# Fitting a nanobody to a helical site on gamma-carboxymuconolactone decarboxylase

A protein surface that mixes charged, polar and aliphatic groups poses a chemical problem: a binder must cover the nonpolar patches without stranding hydrogen-bonding groups or crowding like charges. Such a site, largely helical, was the target here, on gamma-carboxymuconolactone decarboxylase from Liquorilactobacillus.

Target sequence: MNKYENGLKIREAVIGKEASKLVSDSLADIAPILDQKTLLEFDEAKTRNILDMKQREMITITTLLTQGDTSNQLNIHIQGALNVGITRDEIIETFVHCLPYVGFPRVLNAVSVAKTVFGKNKHCE

Starting nanobody: QVQLQESGGGLVQPGGSLRLSCAASGSLSNLLRIGWYRQPPGKQREWVATINPGGNPDYADSVKGRFAISRDNAKNTVYLQMNDLKPEDTAVYYCNALSLGSDSWGQGTQVTVSS

Backbone model:
Amino acid sequence: MNKYENGLKIREAVIGKEASKLVSDSLADIAPILDQKTLLEFDEAKTRNILDMKQREMITITTLLTQGDTSNQLNIHIQGALNVGITRDEIIETFVHCLPYVGFPRVLNAVSVAKTVFGKNKHCE
Amino acid sequence: QVQLQESGGGLVQPGGSLRLSCAASGSLSNLLRIGWYRQPPGKQREWVATINPGGNPDYADSVKGRFAISRDNAKNTVYLQMNDLKPEDTAVYYCNALSLGSDSWGQGTQVTVSS
Repeated sequence: MNKYENGLKIREAVIGKEASKLVSDSLADIAPILDQKTLLEFDEAKTRNILDMKQREMITITTLLTQGDTSNQLNIHIQGALNVGITRDEIIETFVHCLPYVGFPRVLNAVSVAKTVFGKNKHCE
Repeated sequence: QVQLQESGGGLVQPGGSLRLSCAASGSLSNLLRIGWYRQPPGKQREWVATINPGGNPDYADSVKGRFAISRDNAKNTVYLQMNDLKPEDTAVYYCNALSLGSDSWGQGTQVTVSS
């Protein structure tokens, strides 16, 4: 299995098969190199094992919240957080914890995106 | 590297049921996914079912409604409940676990559906 195939396998496991395909499809006709680089990043994670996937996804959603203007990517990675076992309460608390560092508008926008993702998911224990 | 041990295979009549088990040597919470593949006689290995740490199962169309995957984190074990078995379900069933560091396979357990 080459690096791109492995990266795709990991990306699908984290963000879901449908979201992974949408990322690739959105880039195929204009910037396929960005899709390839994204897959390499997912493949590279297997060689850097200090952080587990819950830690990685929590950092990712925090970073996207902090940047702002990232609602599409934040949507994908909130679903990724759920897929790797972060709970809804943990996601909300992560965003609330950011409040003194990033301010209300960025936190409120992130919570709004989380609400959308939570509404698409059936409860699974 | 995670070690996987399957059990629960056997011979069963059409319409019968079996429960396969896959015991993992490490925590299931550290896996991106774990699940089952099968290899029918003379055919390529095919995906059957997976479950992620969030508890969301996914199934191949050929087994939806008949098979149910579940996990027991305390025992580090994943189960495949197979109901309404058909002769085409005859295969060696393999447990597969994906982590960031490895893609691990068990040795397989034979399921034979025959009258």

All structures and binding outcomes below were predictions, with no measured affinities behind them. Residues were numbered sequentially along each chain, without an antibody numbering scheme. Each mutant was built from and compared with the best nanobody so far, called the working design, which changed only where stated.

## 1. N52Y

The nanobody's CDR2 residue N52 lay against target N83. Replacing it with tyrosine left predicted affinity about unchanged. The mutant could not be placed reliably on the target, so the ring's contacts remained unknown.

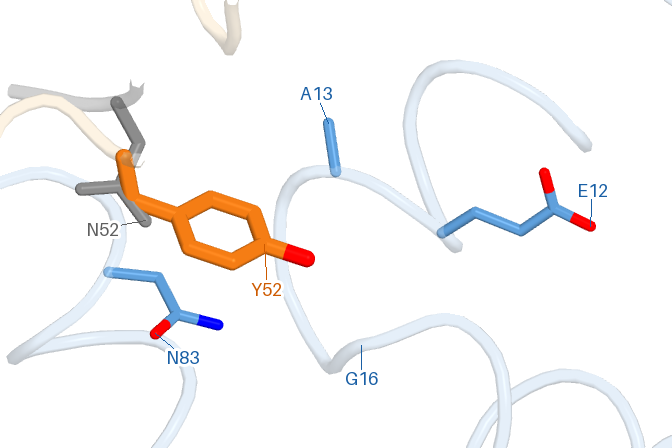
N52Y near target E12, A13, G16 and N83, with the old side chain gray, the new one orange and target residues blue. These views use one predicted model apiece and draw its polar contacts as dashes; the discussion ignores those that don't recur across predictions.

## 2. L100A

In CDR3, L100 touched a nonpolar patch formed by target I10, A45 and M53. Shortening it to alanine was predicted to impair binding. No dependable binding geometry emerged, but a methyl group probably covered too little of the patch.

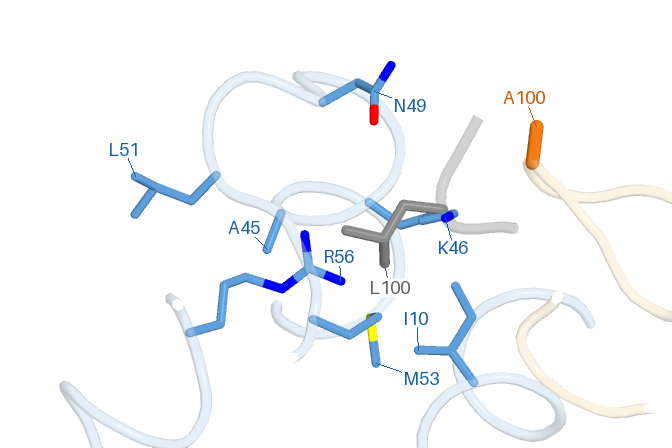
L100A with target I10, A45 and M53.

## 3. L32F

CDR1 residue L32 rested on target I10, A13 and M53. The phenylalanine mutant was a poorer predicted binder. Its position on the target was uncertain; the rigid ring may have been too bulky for this space.

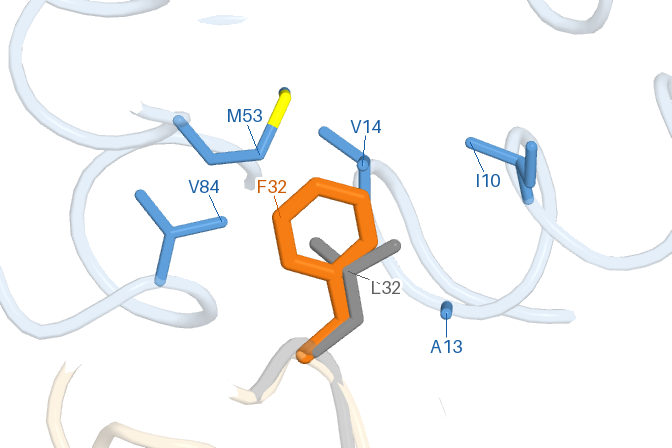
L32F overlaid on the earlier pose, near target I10, A13 and M53.

## 4. N56T

The CDR2 side chain N56 contacted target C124. Threonine was predicted to be tolerated, without an advantage. It made no consistent target contact, suggesting that touching C124 had contributed little.

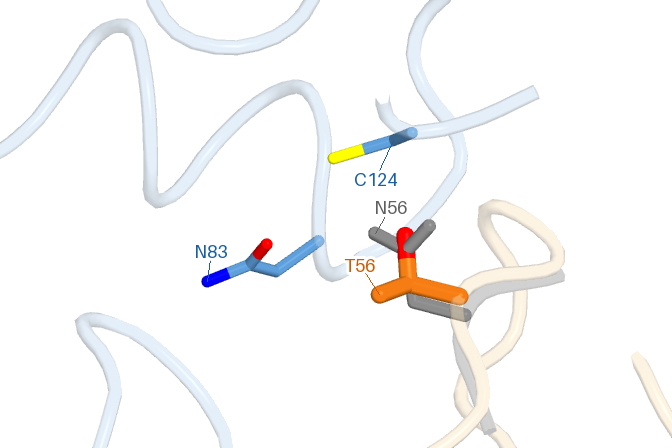
N56T beside target N83 and C124.

## 5. D103W

CDR3 residue D103 formed a salt bridge with target K9. With tryptophan in its place, predicted affinity decreased. The complex could not be modelled with confidence, although loss of the lysine's charge partner was a plausible cause.

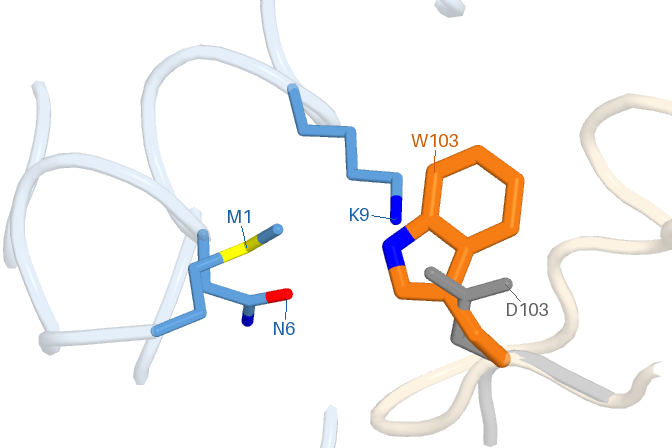
D103W overlaid on the earlier pose, near target M1, N6 and K9.

## 6. N52Y/N56R/D58E

Three CDR2 residues changed together: N52, which touched target N83; N56, which touched target C124; and D58, which had no persistent contact. Predicted affinity increased greatly, and this mutant became the working design.

Y52 lay across target A13, G16 and N83 and hydrogen-bonded to the backbone of E12 and K17. R56 reached target Q79. E58 met target G16 and K17 and hydrogen-bonded to the backbone of K17 and E18, despite E18's like charge. Elsewhere, nanobody R33, W47 and P57 gained contacts with target A13, K17 and H123, respectively, while L32 left target I10 and L100 left target M53. Since N52Y alone had been neutral, the gain apparently required one or both accompanying mutations.

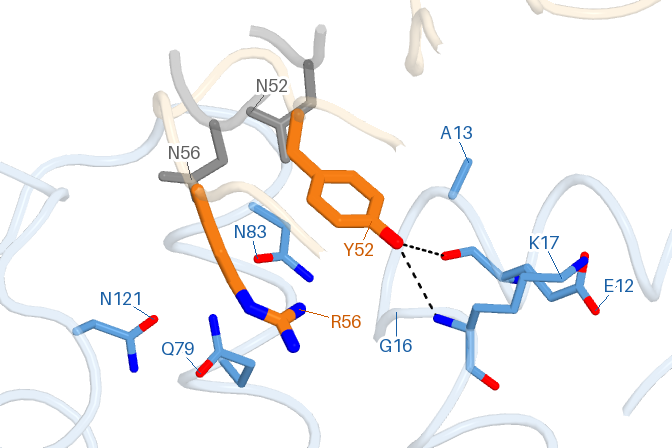
N52Y and N56R with target E12, A13, G16, K17, Q79 and N83.

## 7. Y52N/G101D

This mutant reverted Y52, which spanned target A13, G16 and N83, and placed aspartate at G101, a CDR3 residue without a stable contact. The pair was predicted to be damaging. N52 hydrogen-bonded to target N83 but lost the tyrosine's backbone bonds, and D101 only grazed target K46. Nanobody W47 and R56 also lost contacts, while L32 and L100 regained some. The shorter reach at position 52 was a likely cause, though D101 could have contributed.

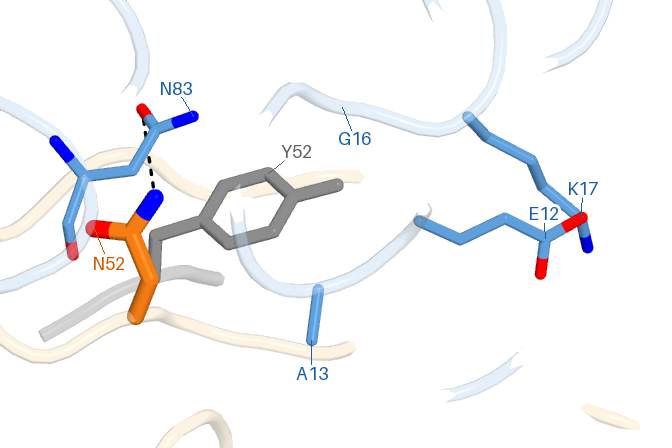
Y52N with target E12, A13, G16, K17 and N83.

## 8. L100Y/G101S/D103R

In CDR3, L100 touched target A45, G101 had no lasting partner, and D103 paired with target K9. Changing them to tyrosine, serine and arginine was predicted to impair binding severely. No reliable complex was obtained. Arginine could have repelled K9, but its effect was inseparable from those of the other mutations.

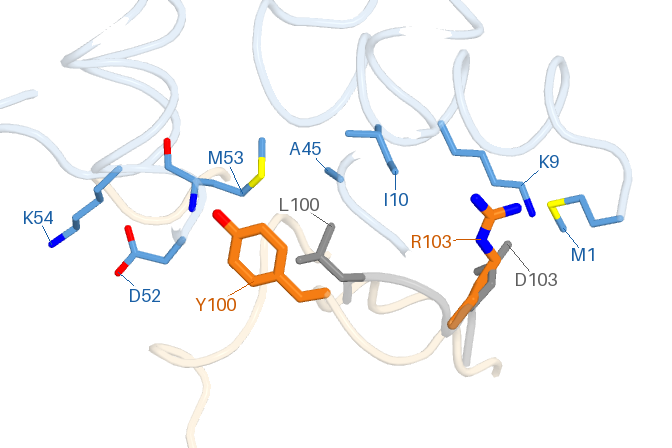
L100Y and D103R overlaid on the earlier pose, near target K9, I10, A45 and M53.

## 9. P57S

CDR2 residue P57 sat against target H123. Serine there made the nanobody a much poorer predicted binder, with no well-defined placement. Proline may have mattered both as a contact and as a restraint on the backbone between R56 and E58.

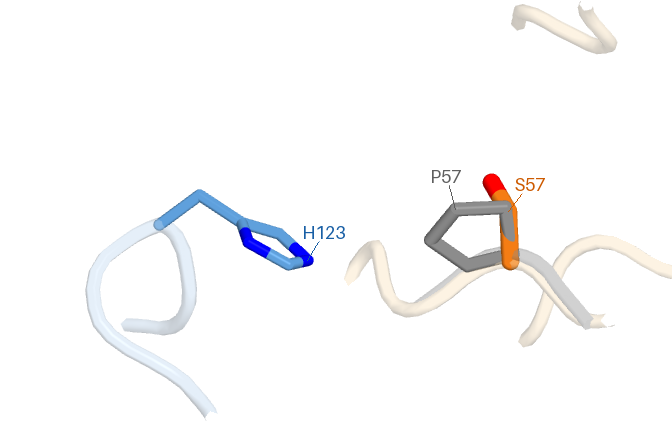
P57S beside target H123.

## 10. P53A

Another CDR2 proline, P53, touched target V84. Alanine was predicted to be advantageous and entered the working design. A53 kept that contact and added a backbone-to-backbone hydrogen bond with target N83. Unlike proline, alanine has an amide hydrogen and a less constrained backbone, either of which could have enabled the bond. Nanobody L100 also recovered target M53, while E58 lost target G16.

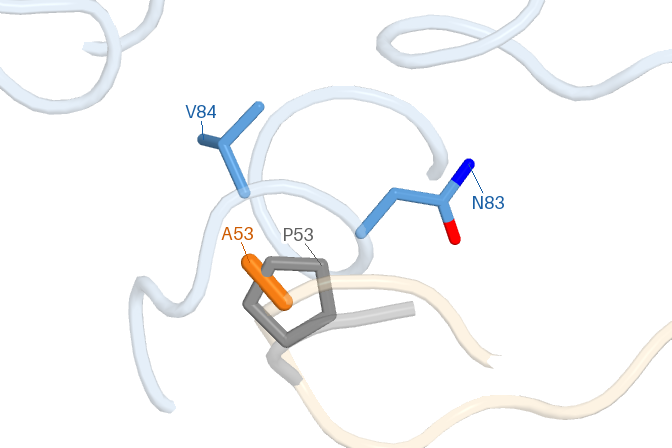
P53A with target N83 and V84.

## 11. G54A/Y59L/L100Y

Nanobody G54 shared a backbone hydrogen bond with target N83, Y59 had no regular contact, and L100 touched target A45 and M53. With alanine, leucine and tyrosine at these positions, predicted affinity decreased sharply. The binding geometry was unresolved. A disturbed glycine turn or crowding at position 100 was possible, but no mutation could be singled out.

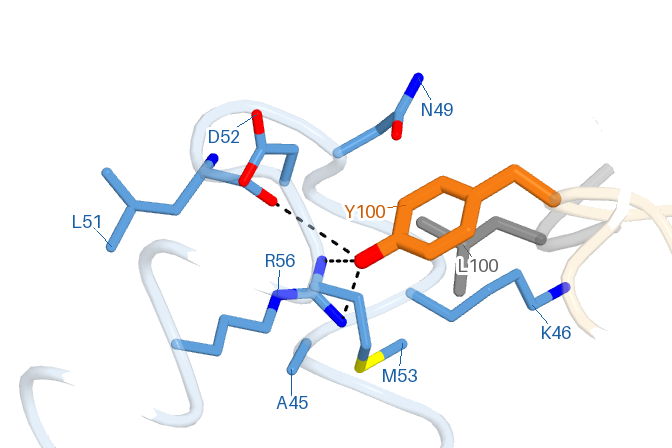
L100Y near target A45, L51 and M53.

## 12. R33A/G101T

CDR1 residue R33, which touched target A13, became alanine, while G101, still without a firm contact, became threonine. The result was a better predicted binder and the next working design. A33 retained the A13 contact, T101 brushed target K46 and N49, and framework Y37 gained a hydrogen bond to target K17. Removing a long, positive side chain near the target's lysines may have helped, as R33 had started close to K9, but neither mutation was tested alone.

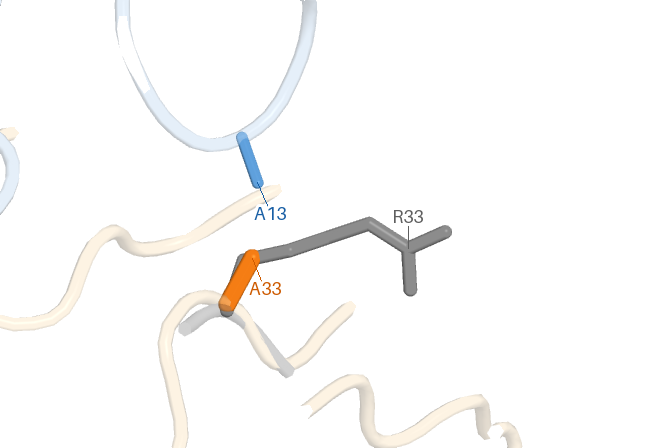
R33A beside target A13.

## 13. T50Q/A53Y/L100R

Nanobody T50 only skimmed target K17, A53 engaged target N83 and V84, and L100 covered target I10, A45 and M53. Introducing glutamine, tyrosine and arginine was predicted to be highly damaging.

Q50 settled against target K17, and Y53 kept its backbone bond but traded target V84 for G85. R100 hydrogen-bonded to the backbone of target A45, R48 and L51, but left I10 and approached the target's own R56. Charge repulsion and lost nonpolar contacts may have outweighed the new bonds.

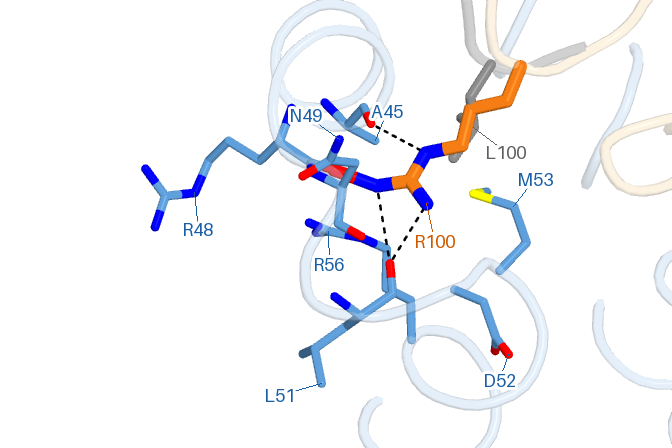
L100R among target A45, R48, N49, L51, M53 and R56.

## 14. L32I/Y52R

Nanobody L32 touched target A13 and M53; Y52 covered target A13, G16 and N83 and bonded to the K17 backbone. With isoleucine and arginine substituted, predicted affinity decreased steeply. I32 kept both contacts. R52 bonded to the backbone of target E12 and A13 but lost G16 and K17, and nanobody Y37, A53 and R56 each lost a contact. This pointed toward position 52, without clearing L32I.

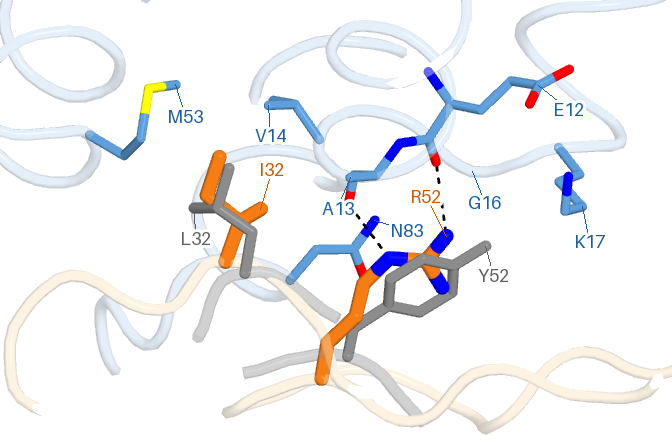
Y52R and L32I with target E12, A13, G16, K17, M53 and N83.

## 15. Y52K

Lysine alone replaced Y52, the nanobody's link between target A13, G16, K17 and N83. It was predicted to impair binding strongly. K52 still touched A13 and N83 but made no backbone hydrogen bond. Despite some new contacts elsewhere, nanobody Y37 lost its bond to target K17, and E58 its bond to target E18. A flexible chain apparently could not replace the flat ring and its hydroxyl.

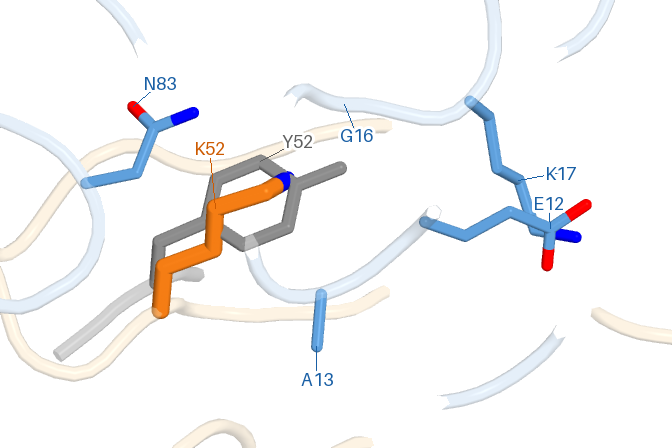
Y52K with target A13, G16, K17 and N83.

## 16. A53T/G54F/L100S

Nanobody A53 and G54 both bonded to the backbone of target N83, while L100 occupied the target's nonpolar patch. The threonine, phenylalanine and serine combination gave a far poorer predicted binder. Without a trustworthy model of the complex, crowding in CDR2 could not be distinguished from lost coverage of the patch.

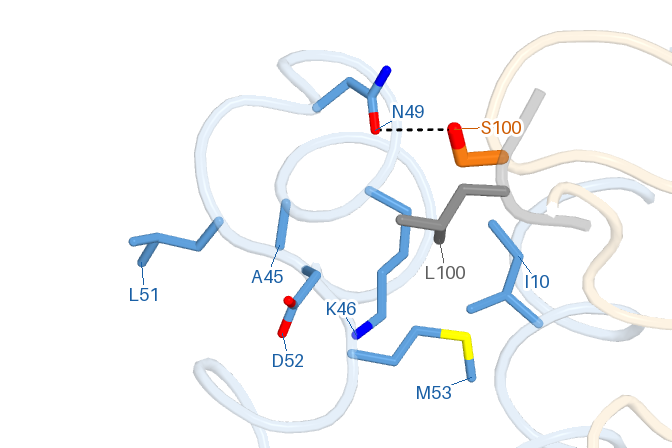
L100S near target I10, A45 and M53.

## 17. L100P

Proline replaced L100, the nanobody's contact with target I10, A45 and M53. The mutation was predicted to be tolerated, with no clear gain. P100 kept A45 and M53 but lost I10. Its nonpolar ring perhaps supplied enough surface where alanine had not.

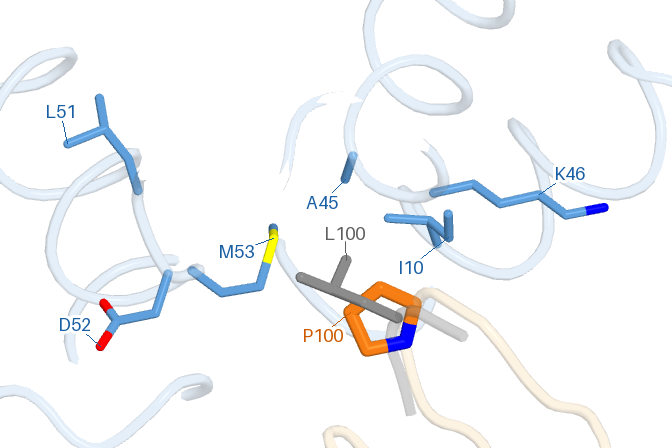
L100P with target I10, A45 and M53.

## 18. Y52E

Glutamate replaced Y52, which lay over target A13, G16 and N83 and bonded to the K17 backbone. Predicted affinity decreased substantially. E52 retained only N83, and nanobody L32, Y37 and R56 also lost contacts. Because both charges had fared badly here, the tyrosine's shape and hydrogen bonding seemed the likelier requirement.

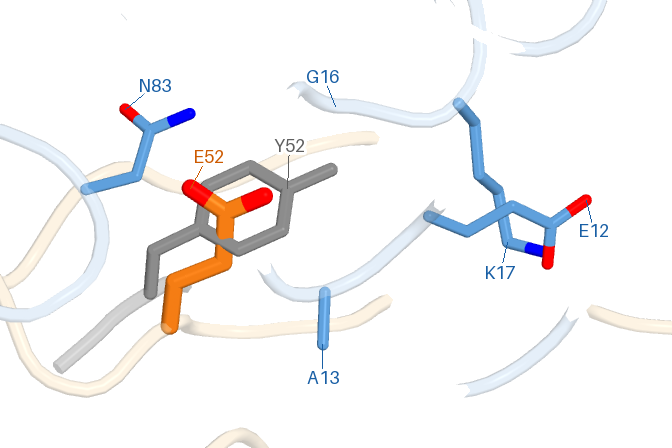
Y52E with target A13, G16, K17 and N83.

## The resulting design and the site's preferences

The best design overall was mutant 12, carrying R33A/N52Y/P53A/N56R/D58E/G101T. It was a far better predicted binder than the starting nanobody, and its interface was modelled with confidence.

Final nanobody: QVQLQESGGGLVQPGGSLRLSCAASGSLSNLLAIGWYRQPPGKQREWVATIYAGGRPEYADSVKGRFAISRDNAKNTVYLQMNDLKPEDTAVYYCNALSLTSDSWGQGTQVTVSS

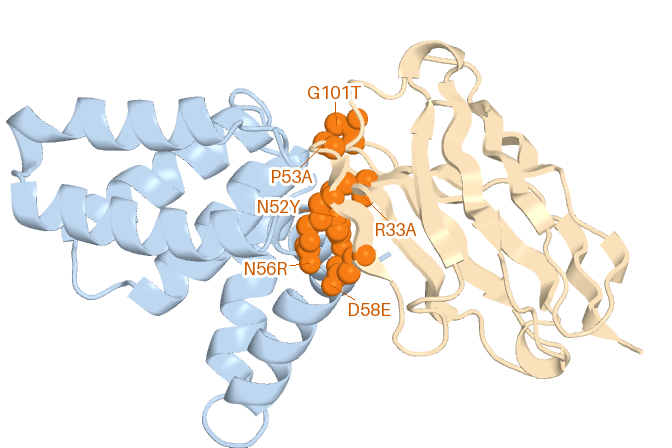
The final complex, with the target pale blue, the nanobody pale orange and side chains differing from the start as orange spheres.

The predictions favored an interface centered on CDR2. Tyrosine at 52 spanned target A13, G16 and N83, supported by R56 near target Q79, N83 and H123 and by E58 at the K17 and E18 backbone. Small residues, A53 and G54, bonded to the target N83 backbone, and P57 met target H123. Framework Y37 and W47 engaged target K17.

Outside CDR2, the predictions favored leucine at 32 and leucine or proline at 100 for the nonpolar patch around target M53, aspartate at 103 opposite target K9, and A33 together with T101. They argued against charge at 52, phenylalanine at 32, serine at 57, alanine at 100 and tryptophan at 103. Bulk at 53 or 54, and aromatic or polar residues at 100, also appeared worth avoiding, although that evidence came only from combined mutations.